The target was YciA, a bacterial acyl-CoA thioester hydrolase. Its site centred on a strand running through Leu15, Arg16, Thr17 and Leu18, with Val74 and Lys98 on other strands and a loop bearing Leu100 and Trp101.

Target sequence: MTDANTIHPRGTMILRTLAMPADTNPNGDIFGGWIMAQMDIAGGIMAKEIATGRIVTVAVNGMKFIRPVRVGDVVCCYGEVVKVGKTSITLHLQVWIKPLWQSSDTALRWQVTEADFTYVAIDDNGNKCLLEIAADIHLPPAGAS

Starting minibinder, 92 residues: DEEFKKALHDRLDFLLDGDVVLLTKEKIAFFIFLFQERYYGKPTKKSYRSEPDGDETTFIFKYDNDKDSFEVRLRLDPDGDFDLDFERKKKN

The two are predicted to dock like this:
Amino acid sequence: MTDANTIHPRGTMILRTLAMPADTNPNGDIFGGWIMAQMDIAGGIMAKEIATGRIVTVAVNGMKFIRPVRVGDVVCCYGEVVKVGKTSITLHLQVWIKPLWQSSDTALRWQVTEADFTYVAIDDNGNKCLLEIAADIHLPPAGAS
Amino acid sequence: DEEFKKALHDRLDFLLDGDVVLLTKEKIAFFIFLFQERYYGKPTKKSYRSEPDGDETTFIFKYDNDKDSFEVRLRLDPDGDFDLDFERKKKN
């Protein structure tokens, strides 16, 4: 393990929220489904910045729950583009927390979750269609894989 | 008290800073009260209200324990800027 301050989130911060008592499961832990929902919201925001049309989530791959989330933790979702296809966008998303009870002037954040989320473009009828990329977006080369 | 105000300000600055912050009035109140509980112990009474003023919103958080009454005022701009005031009164 490296120093805690040398490990940083991958990608850019997309959203920030707070883990609430209502988001706990019957055992009192923050519900993993709630965390996945925050990731999907964050991924949708980033994907909509890339695509100019309607998108929907179609796959979640490699989901890892690394650490628990507690009520009162500040939950931060980070993302970066992994792959852009003709009709799809795959993002690597990570969830990190900043616990309430630590000093606010420390850089201590803890990774709690990661996964790859894939979104596809859809038309007005709900059918898969070609991605229309927003101007000024830098993307990985298409079709190389 | 200055330690509390400074610490709360720093945490709010992190929490409220940013483009997409999914926070309701309820979440903000929960955060403030949780932070007060850490510094001043369990409440005997707590409440909050908000007062819109144009594009700004002022939150007033009242928190009592056995010894003191506390008030936090948070004025929040649409741009994410805020001002924080704190008052503590002894109950005898």

All structures and changes in binding were computed, and none was checked by experiment.

## Design 1: A7S+L15F+D17E+K27S

In the starting binder, the first baseline, Leu15 touched target Val74, Asp17 made a backbone hydrogen bond to target Arg16, and Lys27 met target Thr17, Leu18 and Met20. Binder Ala7 had no regular partner. Predicted binding was reduced, and the edits were dropped. The binder could not be placed reliably, so the cause remained unclear.

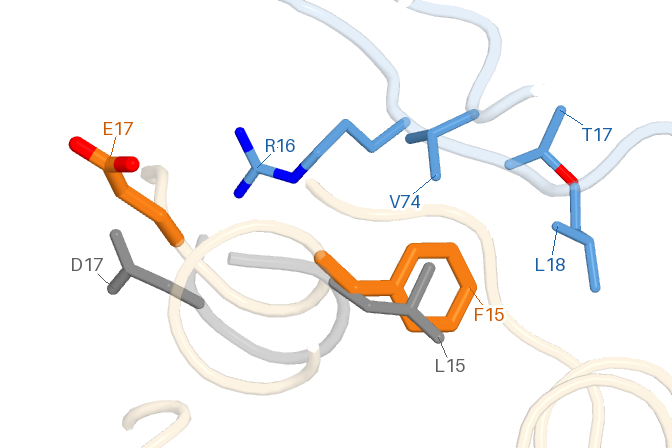
L15F and D17E are shown with old side chains in gray, new ones in orange, and target Arg16, Thr17, Leu18 and Val74 in blue. In every panel, a dashed line is a polar contact in that particular model; only those that persist from model to model count as bonds in the text.

## Design 2: F14H+G18L+K27L+R38L

Besides Lys27, these edits replaced binder Phe14, which lay against target Arg16, Val74, Cys76 and Lys98; Gly18, which grazed target Arg16; and Arg38, which touched target Trp101. The calculation disfavored the set, and the baseline stood. No dependable complex emerged to show which edit mattered.

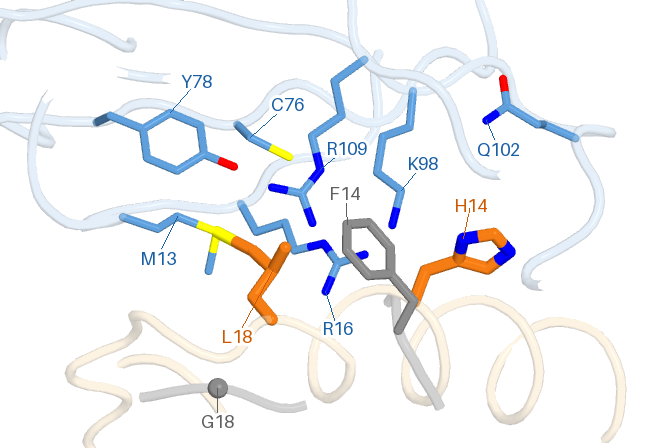
F14H and G18L appear with target Arg16, Cys76 and Lys98.

## Design 3: R11E

Arg11, in the binder's first helix, hydrogen-bonded to the backbone of target Pro99, Leu100 and Gln102. With glutamate there, the modelled interaction got stronger, and the edit was kept. Glu11 traded those bonds for a salt bridge with target Lys98, suggesting that an opposite charge suited this lysine.

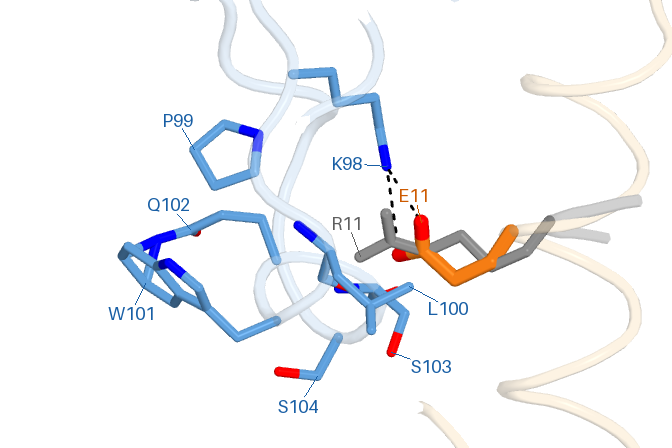
R11E is shown beside target Lys98, Pro99, Leu100 and Gln102.

## Design 4: L16S+G18A+F30L+L34A

Binder Leu16 and Gly18 only brushed target Arg16. In the second helix, Phe30 covered target Leu18, Met20, Pro21 and Val71, and Leu34 met target Leu100. The design was far inferior by the score and was discarded. Its placement was uncertain, but shrinking two hydrophobic side chains may have removed important packing.

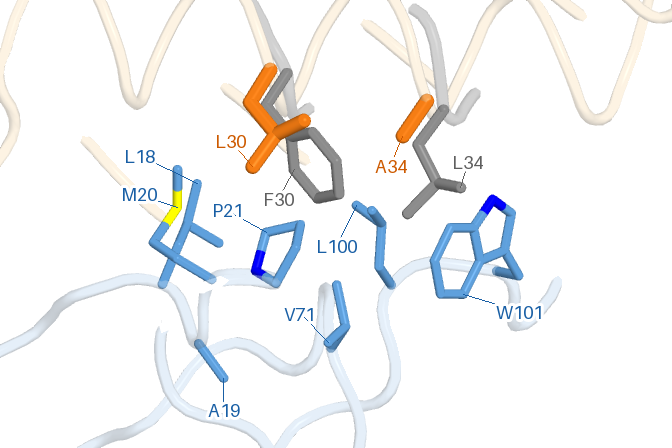
F30L and L34A appear with target Met20, Pro21, Val71 and Leu100.

## Design 5: V20G+F35M+Y39Q+E51K

Val20, in the binder's loop, touched target Leu15 and Ile45 and paired its backbone with that of target Arg16. Binder Phe35 rested on target Leu100, while Tyr39 and Glu51 had no lasting contacts. Predicted binding improved, and all four edits entered the baseline.

Gly20 kept the backbone bond. Binder Met35, Gln39, Phe4, Ala7 and Glu11 gathered around target Trp101, although binder Leu15 lost a backbone bond to target Arg16. Enclosing the large indole ring probably helped, but no single edit could be credited.

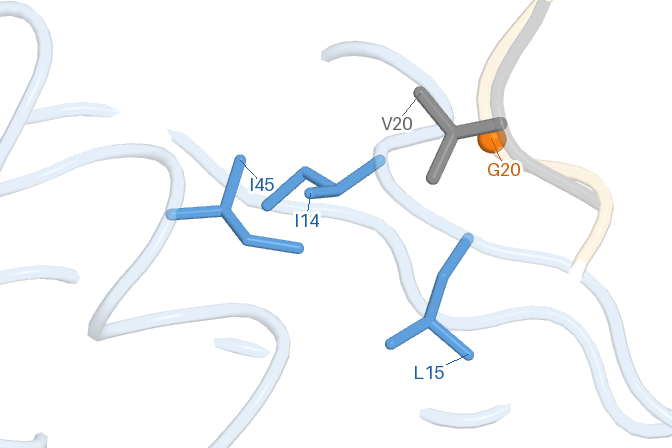
V20G is shown near target Ile14, Leu15 and Ile45.

## Design 6: E11Q

Binder Glu11 paired with target Lys98 and touched Trp101. Its neutral counterpart was expected to hurt binding, so glutamate stayed. Gln11 still reached the tryptophan, but the salt bridge vanished, as did binder Arg38's bond to the Trp101 backbone. Because the two side chains are similar in shape, charge was the likely difference.

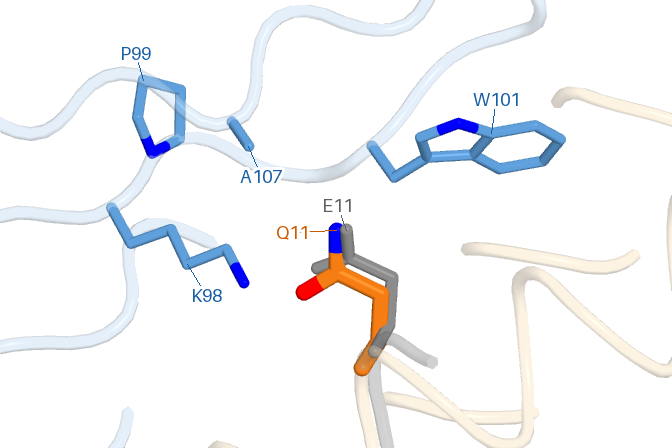
E11Q appears beside target Lys98 and Trp101.

## Design 7: D19P+L22R+S69K

Binder Asp19 bonded through its backbone to target Arg16. Leu22 did likewise to target Arg16 and Thr17 and touched target Leu15, whereas binder Ser69 had no stable contact. The calculation favored the combination, which became the baseline.

The backbone bonds survived, Arg22 additionally reached target Ile41, and binder Val21 settled against target Arg16. Proline may have stiffened the loop while arginine's long chain extended the packing, though neither was tested alone.

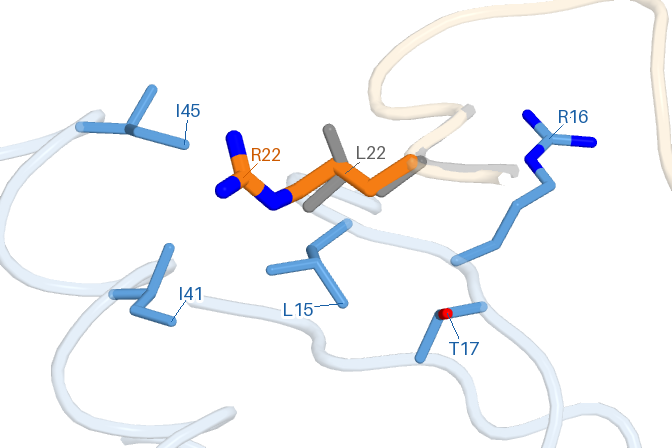
L22R is shown with target Leu15, Arg16, Thr17 and Ile41.

## Design 8: G18V

Gly18, in the binder's loop, made only glancing contact with target Arg16. The modelled interaction got weaker with valine, and glycine was retained. Val18 pressed against that arginine, but binder Pro19 and Gly20 lost their backbone bonds to it. The loop probably needed a conformation that glycine adopts more easily.

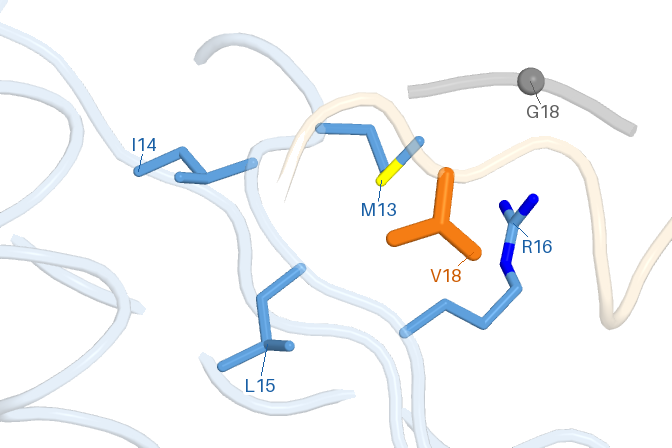
G18V appears alongside target Met13 through Arg16.

## Design 9: E26H

Glu26, in the binder's second helix, scarcely reached target Met20. Predicted binding was essentially unchanged, and the edit was not adopted. His26 found no consistent partner, as might be expected at the edge of an interface.

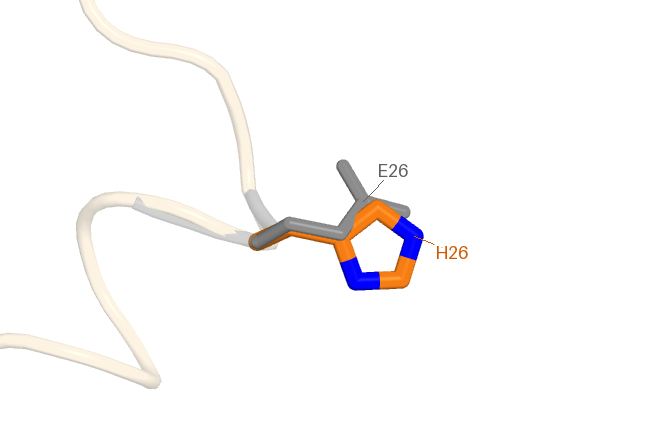
E26H is shown with no target residue near enough to draw.

## Design 10: D17I+P19L+E26R+K27I

Binder Asp17 and Pro19 made backbone bonds to target Arg16, Glu26 was peripheral, and Lys27 hydrogen-bonded to target Thr17. Predicted binding was greatly reduced, leaving the baseline in place.

Ile17 kept its bond, but Leu19 and Arg26 were disengaged, and binder Val21 left target Arg16. Ile27 still touched target Leu18 and Met20 but lacked lysine's hydrogen bond. Together, the lost polar contacts may have loosened the hold on the strand.

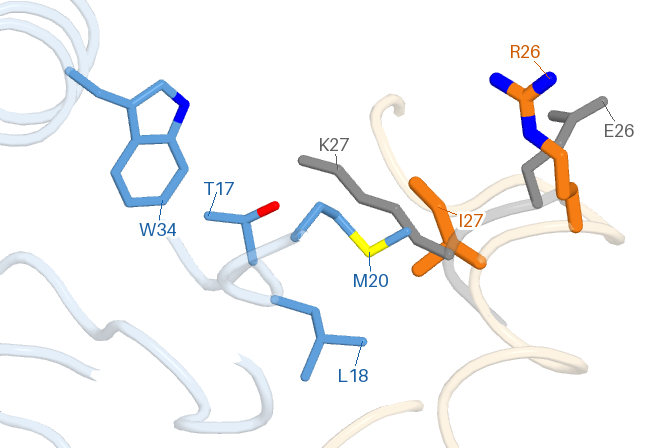
K27I and E26R appear with target Thr17, Leu18 and Met20.

## Design 11: F14L

The ring of binder Phe14 lay among target Met13, Val74, Cys76 and Lys98. Leucine was inferior by the score and was rejected. It kept the backbone bond to target Arg16 but packed against only Lys98, and binder Val21 and Arg22 also lost contacts. The smaller side chain apparently could not span this largely nonpolar patch.

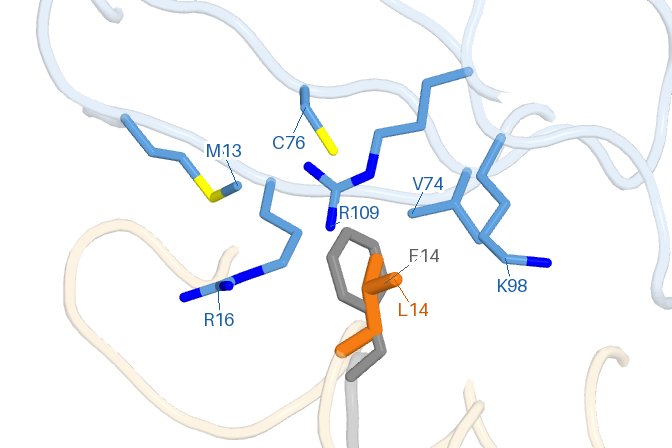
F14L is shown among target Met13, Val74, Cys76 and Lys98.

## Design 12: V21L+R22Y+L23M+F30L

Binder Val21, Arg22 and Leu23 ran along target Leu15 to Thr17, while Phe30 covered target Met20, Pro21 and Val71. These edits were disfavored by the calculation and set aside.

Leu21 lost contact, Tyr22 shifted to target Ile45, Met23 added target Arg16, and Leu30 exchanged target Val71 for Leu18. Binder positions 19, 20 and 22 all lost backbone bonds to target Arg16, a plausible cause that could not be assigned to one edit.

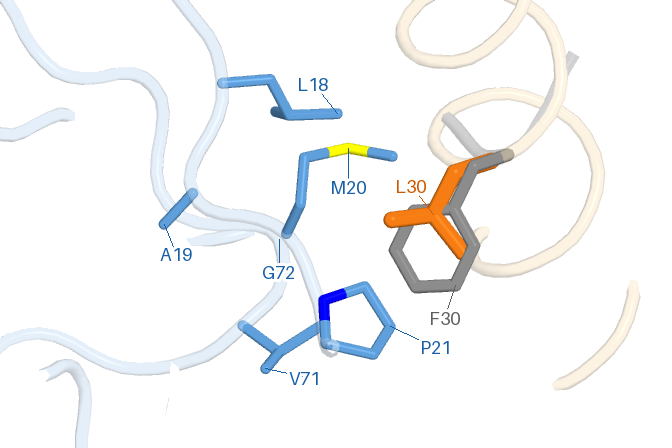
F30L appears with target Leu18, Met20, Pro21 and Val71.

## Design 13: F31I

Phe31, in the binder's second helix, bridged target Leu18 and Leu100. With isoleucine, the modelled interaction got much weaker, so phenylalanine stayed. Ile31 touched both leucines, yet packing shifted elsewhere and binder Pro19 and Gly20 lost their bonds to target Arg16. Replacing a flat ring with a branched side chain may have altered how the binder sat.

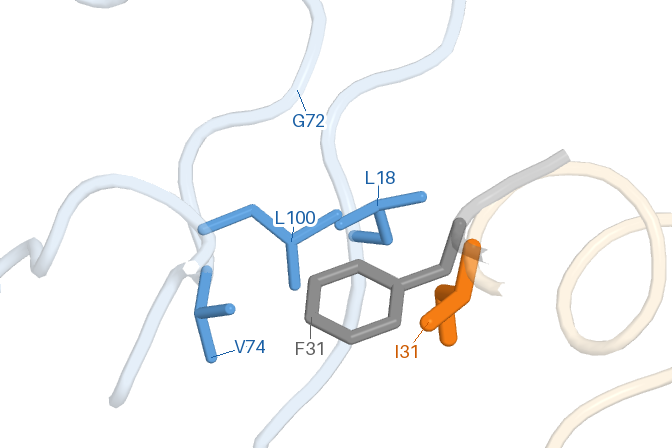
F31I is shown with target Leu18, Val74 and Leu100.

## Design 14: F31K

The same ring, between target Leu18 and Leu100, was next changed to lysine. This edit was expected to hurt and was not kept. Lys31 retained target Leu18 and bonded to the Gly72 backbone but lost Leu100, while binder Glu11 and Arg22 also lost packing. Since isoleucine had fared worse still, the position seemed to depend on the ring's shape more than on hydrophobicity alone.

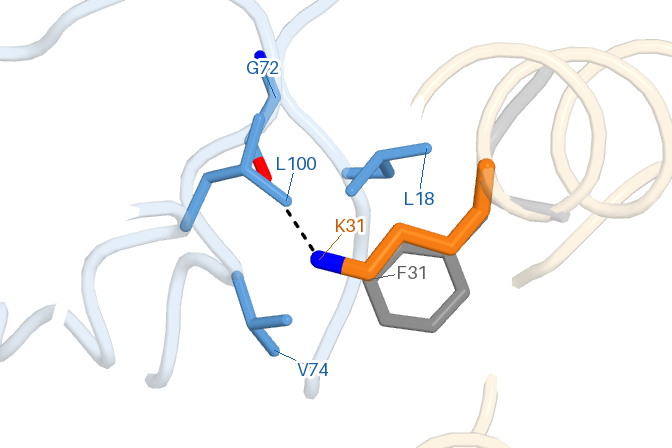
F31K appears with target Leu18, Gly72 and Leu100.

## Design 15: R38K

Binder Arg38 leaned on target Leu100 and Trp101 and bonded to the latter's backbone. The calculation showed no clear preference, and arginine remained. Lys38 touched target Gln102 instead, suggesting that arginine's particular contacts were replaceable.

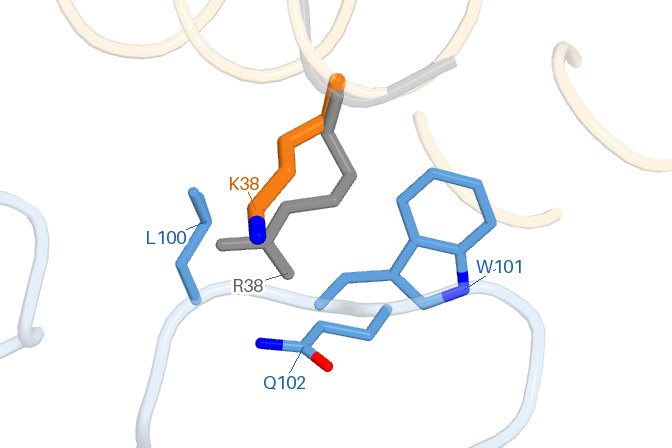
R38K is shown beside target Leu100, Trp101 and Gln102.

## Design 16: L23V

Leu23, in the binder's loop, rested on target Thr17. Valine improved predicted binding and joined the baseline. It touched the same threonine, so the contacts did not explain the gain.

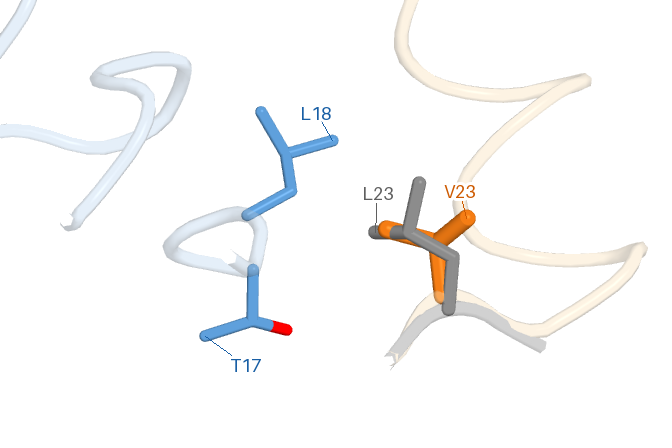
L23V appears beside target Thr17 and Leu18.

## Design 17: L15F

Binder Leu15, which touched target Val74, was now edited alone. The design was inferior by the score, and leucine was retained. Phe15 added contacts with target Thr17 and Leu18, but binder Val23 lost its hold on that threonine. The larger ring may have crowded out a useful neighbor.

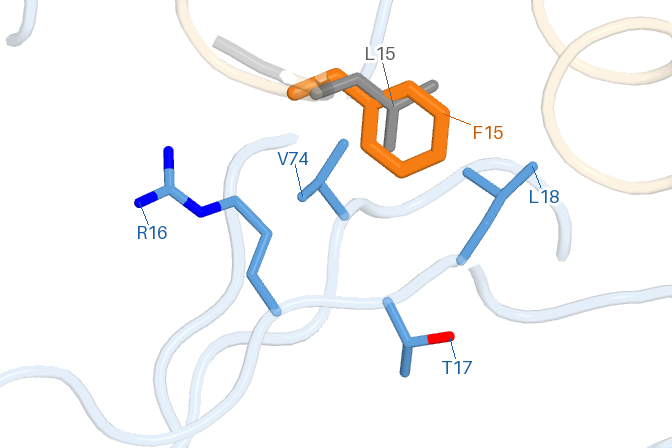
L15F is shown with target Thr17, Leu18 and Val74.

## The resulting binder

Design 16 was the best overall, with predicted binding far better than at the start. It carried R11E+D19P+V20G+L22R+L23V+F35M+Y39Q+E51K+S69K.

Final sequence: DEEFKKALHDELDFLLDGPGVRVTKEKIAFFIFLMQERQYGKPTKKSYRSKPDGDETTFIFKYDNDKDKFEVRLRLDPDGDFDLDFERKKKN

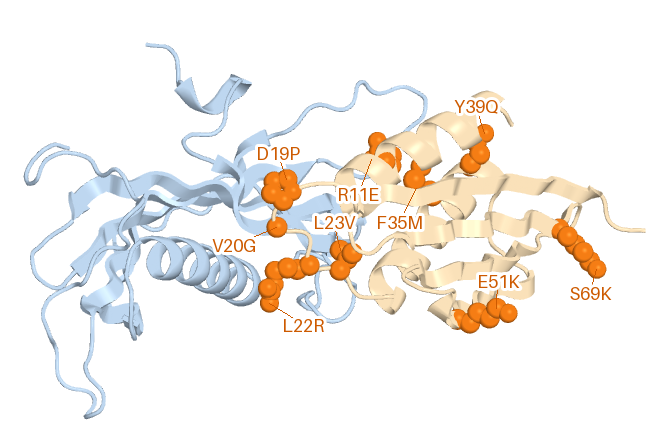
The final complex shows the target in pale blue and the binder in pale orange, with side chains that differ from the start as orange spheres.

The predictions favored a binder loop whose backbone, at positions 19, 20 and 22, hydrogen-bonded to the target strand at Arg16 and Thr17, with glycine at binder position 18 and valine at 23. They also favored phenylalanine at binder positions 14 and 31 and a negative charge at 11, facing target Lys98. Packing around target Trp101 and retention of binder Lys27, Phe30 and Leu34 were supported only by combined edits. Binder positions 26 and 38 tolerated histidine and lysine, respectively. The changes to avoid, by these calculations, were extra bulk at binder positions 15 or 18, loss of the ring at 14 or 31, removal of the acid at 11, and edits that pulled the loop's backbone away from target Arg16.